# Designing a minibinder against an IPExxxVDY family protein

The target is an IPExxxVDY family protein from Cruoricaptor ignavus, or possibly one domain of it.

Target sequence: MKNQQFLLDDDAAEGISVGLLRLSKQLPPHEFFYHFNCANRQIYLKRIKDLKNIGRDYSSSHLRMEGYHRELRCQVQFIENRASESQVFEHQGNLFSDGADVNFLLPMHPDVDFVVRTTDNLDDFSLILLPEGLTFSIQNFQIDAGSLSDLIQFYD

The starting binder has 88 residues, in two helices joined by a loop.

Starting sequence: SEEREREIELLEEQIFNSKGMLNRTHRKIEDLIERIERLERAIAEGDGEAEERARRIIERYERKVAQDKILAVRLVALIAKLEAALAQ

Modelled complex:
Amino acid sequence: MKNQQFLLDDDAAEGISVGLLRLSKQLPPHEFFYHFNCANRQIYLKRIKDLKNIGRDYSSSHLRMEGYHRELRCQVQFIENRASESQVFEHQGNLFSDGADVNFLLPMHPDVDFVVRTTDNLDDFSLILLPEGLTFSIQNFQIDAGSLSDLIQFYD
Amino acid sequence: SEEREREIELLEEQIFNSKGMLNRTHRKIEDLIERIERLERAIAEGDGEAEERARRIIERYERKVAQDKILAVRLVALIAKLEAALAQ
């Protein structure tokens, strides 16, 4: 087969699709989710077990909310990007190198408040009704296949 | 009356978003089918090299097509429900 560029393009579709949600006002997560739940008839978000991101040199804990969307017939999760707790393990010369910010699930996007995903890996978040005046539009975003995408998909 | 006007505006927004999502879902199905066809032609024209990898990619795309078809059916039903609510 001489179509290797074609196969490489097709392989680029691995990983998961998420939505990046940014609040337009500074408010605590519990107040945002209260307003979210008041505005929605199709989904009610409840706090579930925090997502623990455990690496070799660090750990972080992220607030996670989940609800079933009756029209889409899938679970929707909101995962806080900023960790509620984080710890850098003492490791040879690796103290706060600042190349990786362990306080964020997505370190390259520290302005994101929540990562939104669905259990059936939807890549379109237009049916998630957002409370008026509290958010910017959800940004579609692709997380490449790897440990982060596995963590988000399969954390139990 | 003001309450009804707000309800109508919300329903209209939901219908618009649902129809947009349905259209994008149909486009994704069409694109995936085209990609499958290109891979199938590449297998038929090839000498077996990379055929196993190409077949795995086809299987992944077929699963995505099946998922998107189910989503499209749900979106059609949702649009009908929303349009009925708008009409009353």
């Amino acid at each position: 087969m001489k179509n290797q560029q074609f196969l490489l393009d097709d392989d680029a579709a691995e990983g998961i699709s998420v939505g990046l949600l940014r609040l337009s006002k500074q408010l605590p997560p519990h107040e945002f989710f209260y307003h979210f739940n008041c505005a929605n008839r199709q989904i009610y978000l409840k706090r579930i077990k925090d997502l623990k991101n455990i690496g070799r040199d660090y750990s972080s804990s992220h607030l996670r909310m989940e609800g079933y969307h009756r029209e889409l017939r899938c679970q929707v999760q909101f995962i806080e990007n900023r960790a509620s707790e984080s710890q850098v393990f003492e490791h040879q010369g690796n103290l706060f190198s600042d190349g990786a910010d362990v306080n964020f699930l997505l370190p390259m996007h520290p302005d994101v408040d929540f990562v939104v995903r669905t259990t059936d890996n939807l890549d379109d978040f237009s049916l998630i009704l957002l409370p008026e005046g509290l958010t910017f539009s959800i940004q579609n975003f692709q997380i490449d296949a790897g440990s982060l995408s596995d963590l988000i998909q399969f954390y139990d | 009356s003001e309450e009804r006007e707000r309800e109508i505006e919300l329903l209209e927004e939901q219908i618009f978003n649902s129809k947009g999502m349905l259209n994008r879902t149909h486009r994704k199905i069409e694109d995936l089918i085209e990609r499958i066809e290109r891979l199938e032609r590449a297998i038929a024209e090839g000498d077996g090299e990379a055929e196993e990898r190409a077949r795995r990619i086809i299987e992944r795309y077929e699963r995505k097509v099946a998922q998107d078809k189910i989503l499209a059916v749900r979106l059609v039903a949702l649009i009908a429900k929303l349009e009925a609510a708008l009409a009353q």

The site on the target includes a helical stretch from Gln4 to Asp11, the loop after it, and the region from Asp120 to Leu130. Arg41, Gln42 and Glu71 to Arg73 also contribute.

Every structure and outcome here is computed, and none is confirmed by experiment. Substitutions are always in the binder, and each mutant is compared with the template, the best design so far.

## E30A, A50N, Q67K

Problem: What follows from E30A in the first helix, A50N in the loop and Q67K in the second helix?

Solution: Predicted binding improves, and this mutant becomes the template. Binder Lys67 hydrogen-bonds to the backbone of target Asp120, which glutamine only grazed, and binder Lys64 gains a salt bridge to target Glu14. Neither Ala30 nor Asn50 makes steady contact. Lysine plausibly suits this acidic region, though its effect is not isolated.

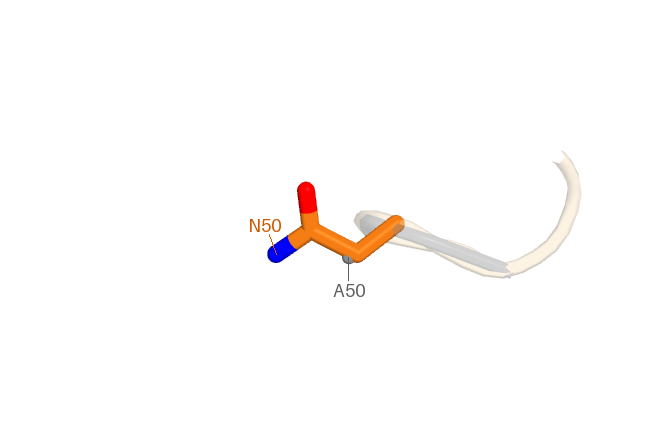
A50N, with the old binder laid onto the new pose and no target residue near enough to draw; close-ups show old side chains gray, new ones orange and target residues blue. Here and below, any dashes link polar atoms that lie close in one sampled model; the description keeps to bonds found in a majority of the models.

## Q14R, K28L

Problem: How does the first helix take Q14R and K28L?

Solution: The mutant scores far below the template and cannot be placed reliably on the target. Binder Gln14 only brushed target Gln42, but Lys28 formed a salt bridge with target Asp123. Leucine cannot pair with a carboxylate, which may explain the drop.

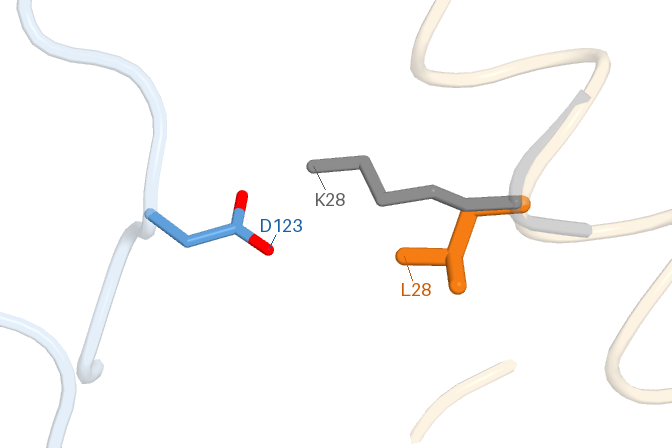
K28L near target Asp123, with the mutant laid onto the template's pose.

## R60K, Y61H

Problem: What do the neighbouring substitutions R60K and Y61H do in the second helix?

Solution: The mutant is predicted to bind more tightly, so both are kept. Binder position 60 trades a salt bridge with target Glu14 for a hydrogen bond to the backbone of target Asp10. His61 rests against that aspartate and hydrogen-bonds to it, whereas the template's tyrosine had no steady contact. Engaging Asp10 from both positions may be the advantage.

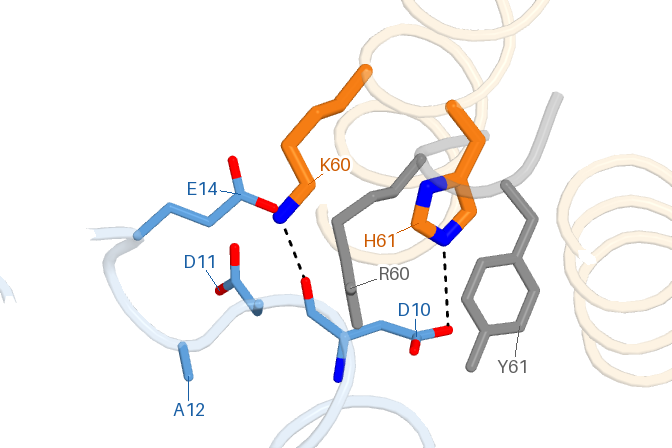
R60K and Y61H with target Asp10, Asp11, Ala12 and Glu14.

## M21A, R38L

Problem: What happens when the first helix receives M21A and R38L?

Solution: This mutant scores above the template and replaces it. Binder Ala21 keeps methionine's contact with target Leu127 but gives up Leu122 and Asp124. Position 38 moves from target Phe6 to Leu7, a natural partner for leucine. Binder Arg35 also reaches Leu7, while Asn50 and Ile57 leave it, and Asn50 and Arg53 engage target Leu8. This repacking may account for the gain.

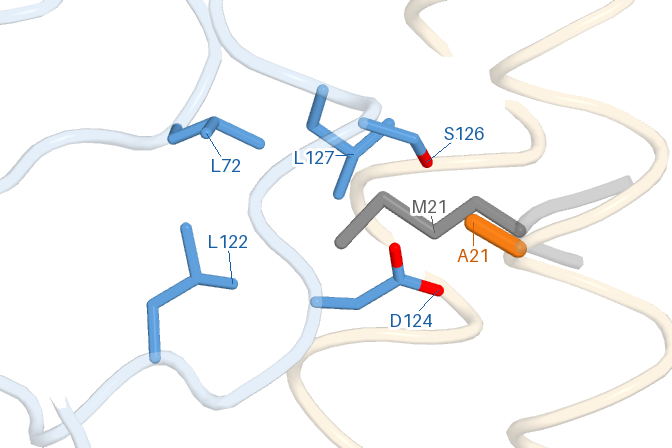
M21A among target Leu72, Leu122, Asp124, Ser126 and Leu127.

## E7D, E45D

Problem: Does shortening two first-helix glutamates, with E7D and E45D, matter?

Solution: Predicted binding is essentially unchanged, and the template stays. Binder Asp7 forms a salt bridge with target Arg41, which glutamate barely reached, while position 45 loses contact with target Met1. The effects may cancel, or both may be small.

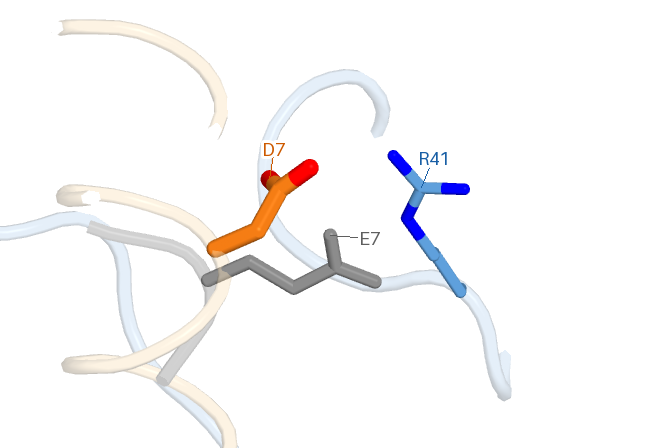
E7D beside target Arg41.

## R41E, L86A

Problem: What about R41E in the first helix and L86A near the end of the second?

Solution: The mutant scores about level with the template and is not adopted. Neither binder position steadily touches the target before or after, which probably explains why even a charge reversal is tolerated.

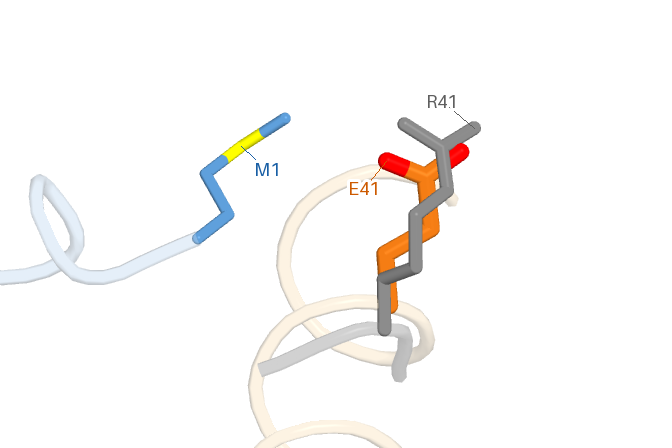
R41E with target Met1.

## A21G, L38N, E45R

Problem: How do A21G, L38N and E45R, all in the first helix, fare together?

Solution: The mutant is predicted to bind much more weakly. Binder Gly21 only skims target Leu127, polar Asn38 leaves Leu7, and Arg45 leaves Met1. Binder Asp68 also comes close to the like-charged target Asp123. Lost hydrophobic packing is a likely cause, and glycine may loosen the helix.

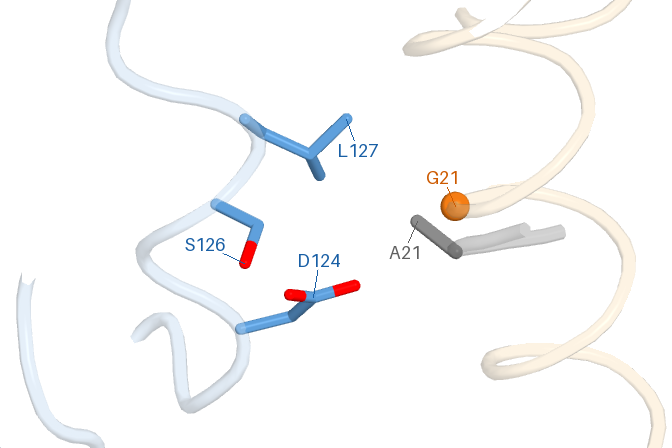
A21G with target Asp124, Ser126 and Leu127.

## L38Q, L39M, I57Y, K67L

Problem: What results from L38Q and L39M in the first helix, with I57Y and K67L in the second?

Solution: Predicted binding is sharply reduced. Binder Gln38 loses target Leu7, and Met39 shifts from Leu7 to Leu8. Tyr57 keeps none of isoleucine's contacts with target Leu8, Asp10 and Asp11, perhaps because its ring fits poorly. Leu67 cannot maintain lysine's hydrogen bond to the backbone of target Asn121. With so many losses, no single substitution can be blamed.

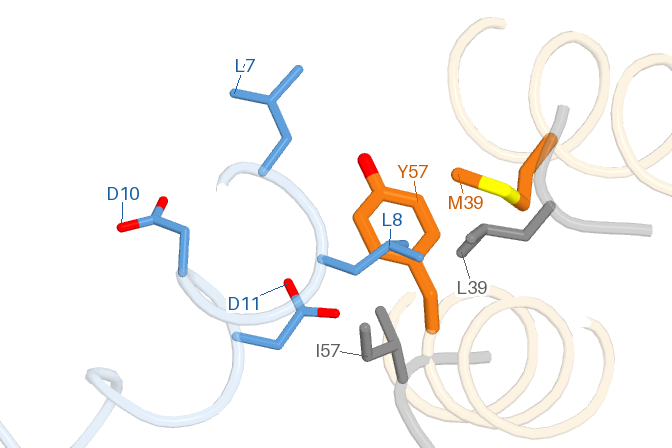
I57Y and L39M with target Leu7, Leu8, Asp10 and Asp11.

## E7K, R35D, R53L, K81I

Problem: Where do E7K, R35D, R53L and K81I, spread across both helices, take the design?

Solution: It scores far below the template, and its pose shifts. Binder Arg35, Arg53 and Lys81 had salt bridges to target Asp10, Asp11 and Glu71, respectively, and all are lost. Leu53 settles against target Phe6 and Leu7 instead, while Lys7 has no steady partner. The arginines may help align the binder along the acidic stretch.

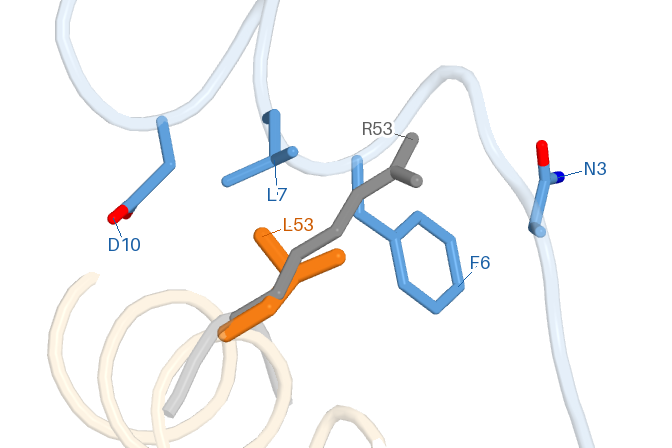
R53L with target Asn3, Phe6, Leu7 and Asp10, the old binder laid onto the new pose.

## A21P, E45D

Problem: What is the effect of A21P and E45D in the first helix?

Solution: Much weaker binding is predicted. The contacts explain little: binder Pro21 still lies against target Leu127, and Asp45 loses Met1 as it did in an earlier, neutral mutant. Suspicion falls on proline, which lacks the backbone NH needed for regular helical hydrogen bonding.

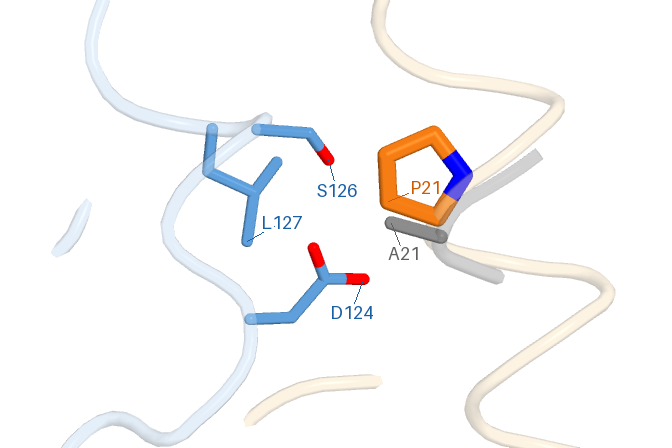
A21P beside target Asp124, Ser126 and Leu127.

## A42L, E45Q

Problem: What changes with A42L and E45Q, late in the first helix?

Solution: Predicted binding holds about steady, so the template remains. Binder Leu42 touches target Gln4 as alanine did, gaining no partner for its extra bulk. Gln45 lets go of target Met1, suggesting again that this contact is dispensable.

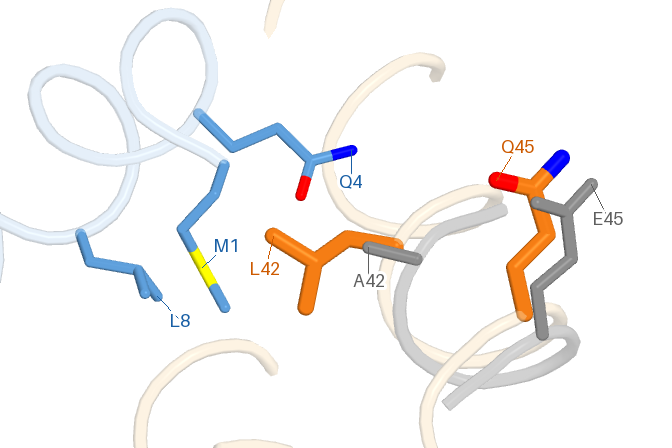
A42L and E45Q with target Met1, Gln4 and Leu8.

## E12K, R35E, K60E, L71N

Problem: How do E12K and R35E in the first helix combine with K60E and L71N in the second?

Solution: The mutant scores far below the template, and no trustworthy pose emerges. Binder Arg35 paired with target Asp10, while Lys60 bonded to the backbone of Asp10 and Ala12 and lay against Glu14. Glutamates here would probably be repelled. Binder Glu12 and Leu71 had little or no target contact, though their replacement may also matter.

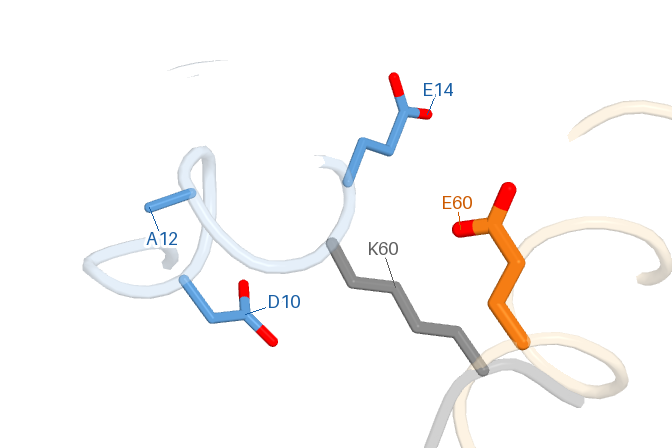
K60E with target Asp10, Ala12 and Glu14.

## K28M, R53E, R56V, K60R

Problem: What comes of K28M in the first helix, with R53E, R56V and K60R in the second?

Solution: Predicted binding falls steeply. Binder Met28 loses the salt bridge to target Asp123, and Glu53 and Val56 both lose theirs to Asp11. Arg60 pairs with target Glu14 but drops lysine's backbone hydrogen bonds. Removing so much positive charge from an acidic interface is the likely cost.

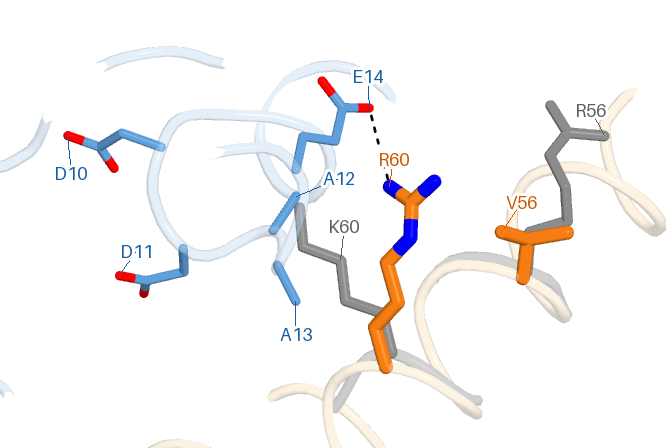
K60R and R56V along target Asp10 to Glu14.

## S18L, R35V, A42Q, K64Y

Problem: How does the binder respond to S18L, R35V and A42Q in the first helix, plus K64Y in the second?

Solution: It is predicted to bind far more weakly, with no dependable placement. In the template, binder Ser18 and Lys64 only graze target Leu127 and Glu14, and Ala42 meets Gln4. Arg35 both contacts target Leu7 and pairs with Asp10, a double role valine cannot fill. Every mutant replacing this arginine fares badly, though always alongside other substitutions.

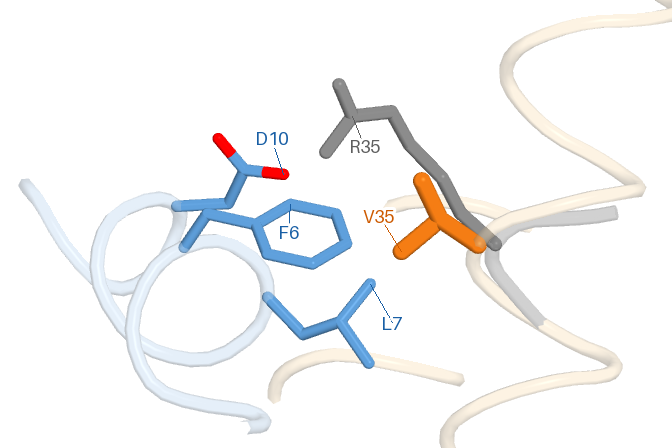
R35V with target Phe6, Leu7 and Asp10, the mutant laid onto the template's pose.

## R27D, A42M, A77R, K81V

Problem: What do R27D and A42M in the first helix do alongside A77R and K81V in the second?

Solution: The mutant is predicted to bind more tightly and becomes the template. Binder Met42 extends beyond target Gln4 to Leu7 and Leu8, which leucine did not reach, and binder Lys60 and Lys64 gain salt bridges to target Glu14. These gains may outweigh Val81 losing the salt bridge to target Glu71 and Arg77 approaching the like-charged target Arg73. Binder position 27 still makes no steady contact.

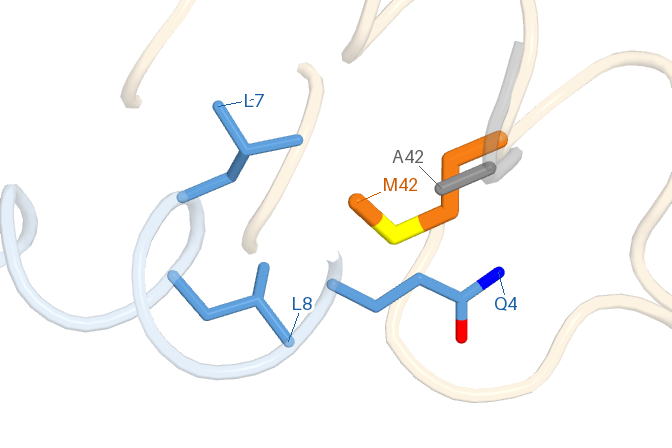
A42M with target Gln4, Leu7 and Leu8.

## The resulting design

The best design carries E30A, A50N, Q67K, R60K, Y61H, M21A, R38L, R27D, A42M, A77R and K81V. It scores far above the start, and its interface is predicted with confidence.

Final sequence: SEEREREIELLEEQIFNSKGALNRTHDKIADLIERIELLERMIAEGDGENEERARRIIEKHERKVAKDKILAVRLVRLIAVLEAALAQ

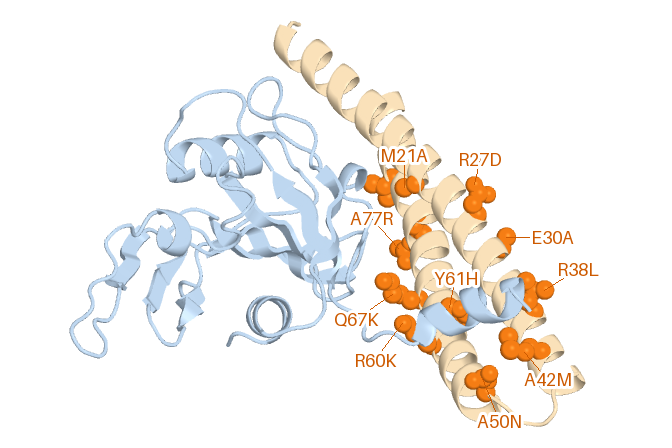
The whole complex, with the target pale blue, the binder pale orange and side chains that differ from the start as orange spheres.

## What this target wants

The predictions favor positive charge facing the target's acidic residues: binder Arg35 at Asp10, Arg53 and Arg56 at Asp11, Lys60 and Lys64 at Glu14, Lys28 at Asp123 and Arg24 at Asp124. Binder His61 adds a hydrogen bond to target Asp10, and Lys67 to the backbone of target Asp120 and Asn121.

They also favor aliphatic side chains around target Leu7 and Leu8, supplied by binder Leu38, Leu39, Met42 and Ile57. Against target Leu127, alanine suffices at binder position 21.

Since substitutions came in groups, the cautions are inferences. The predictions argue against glycine or proline at binder position 21, polar amides at 38, and acidic or neutral replacements at 28, 35 and 53. Binder positions 41, 45 and 86 appear more forgiving.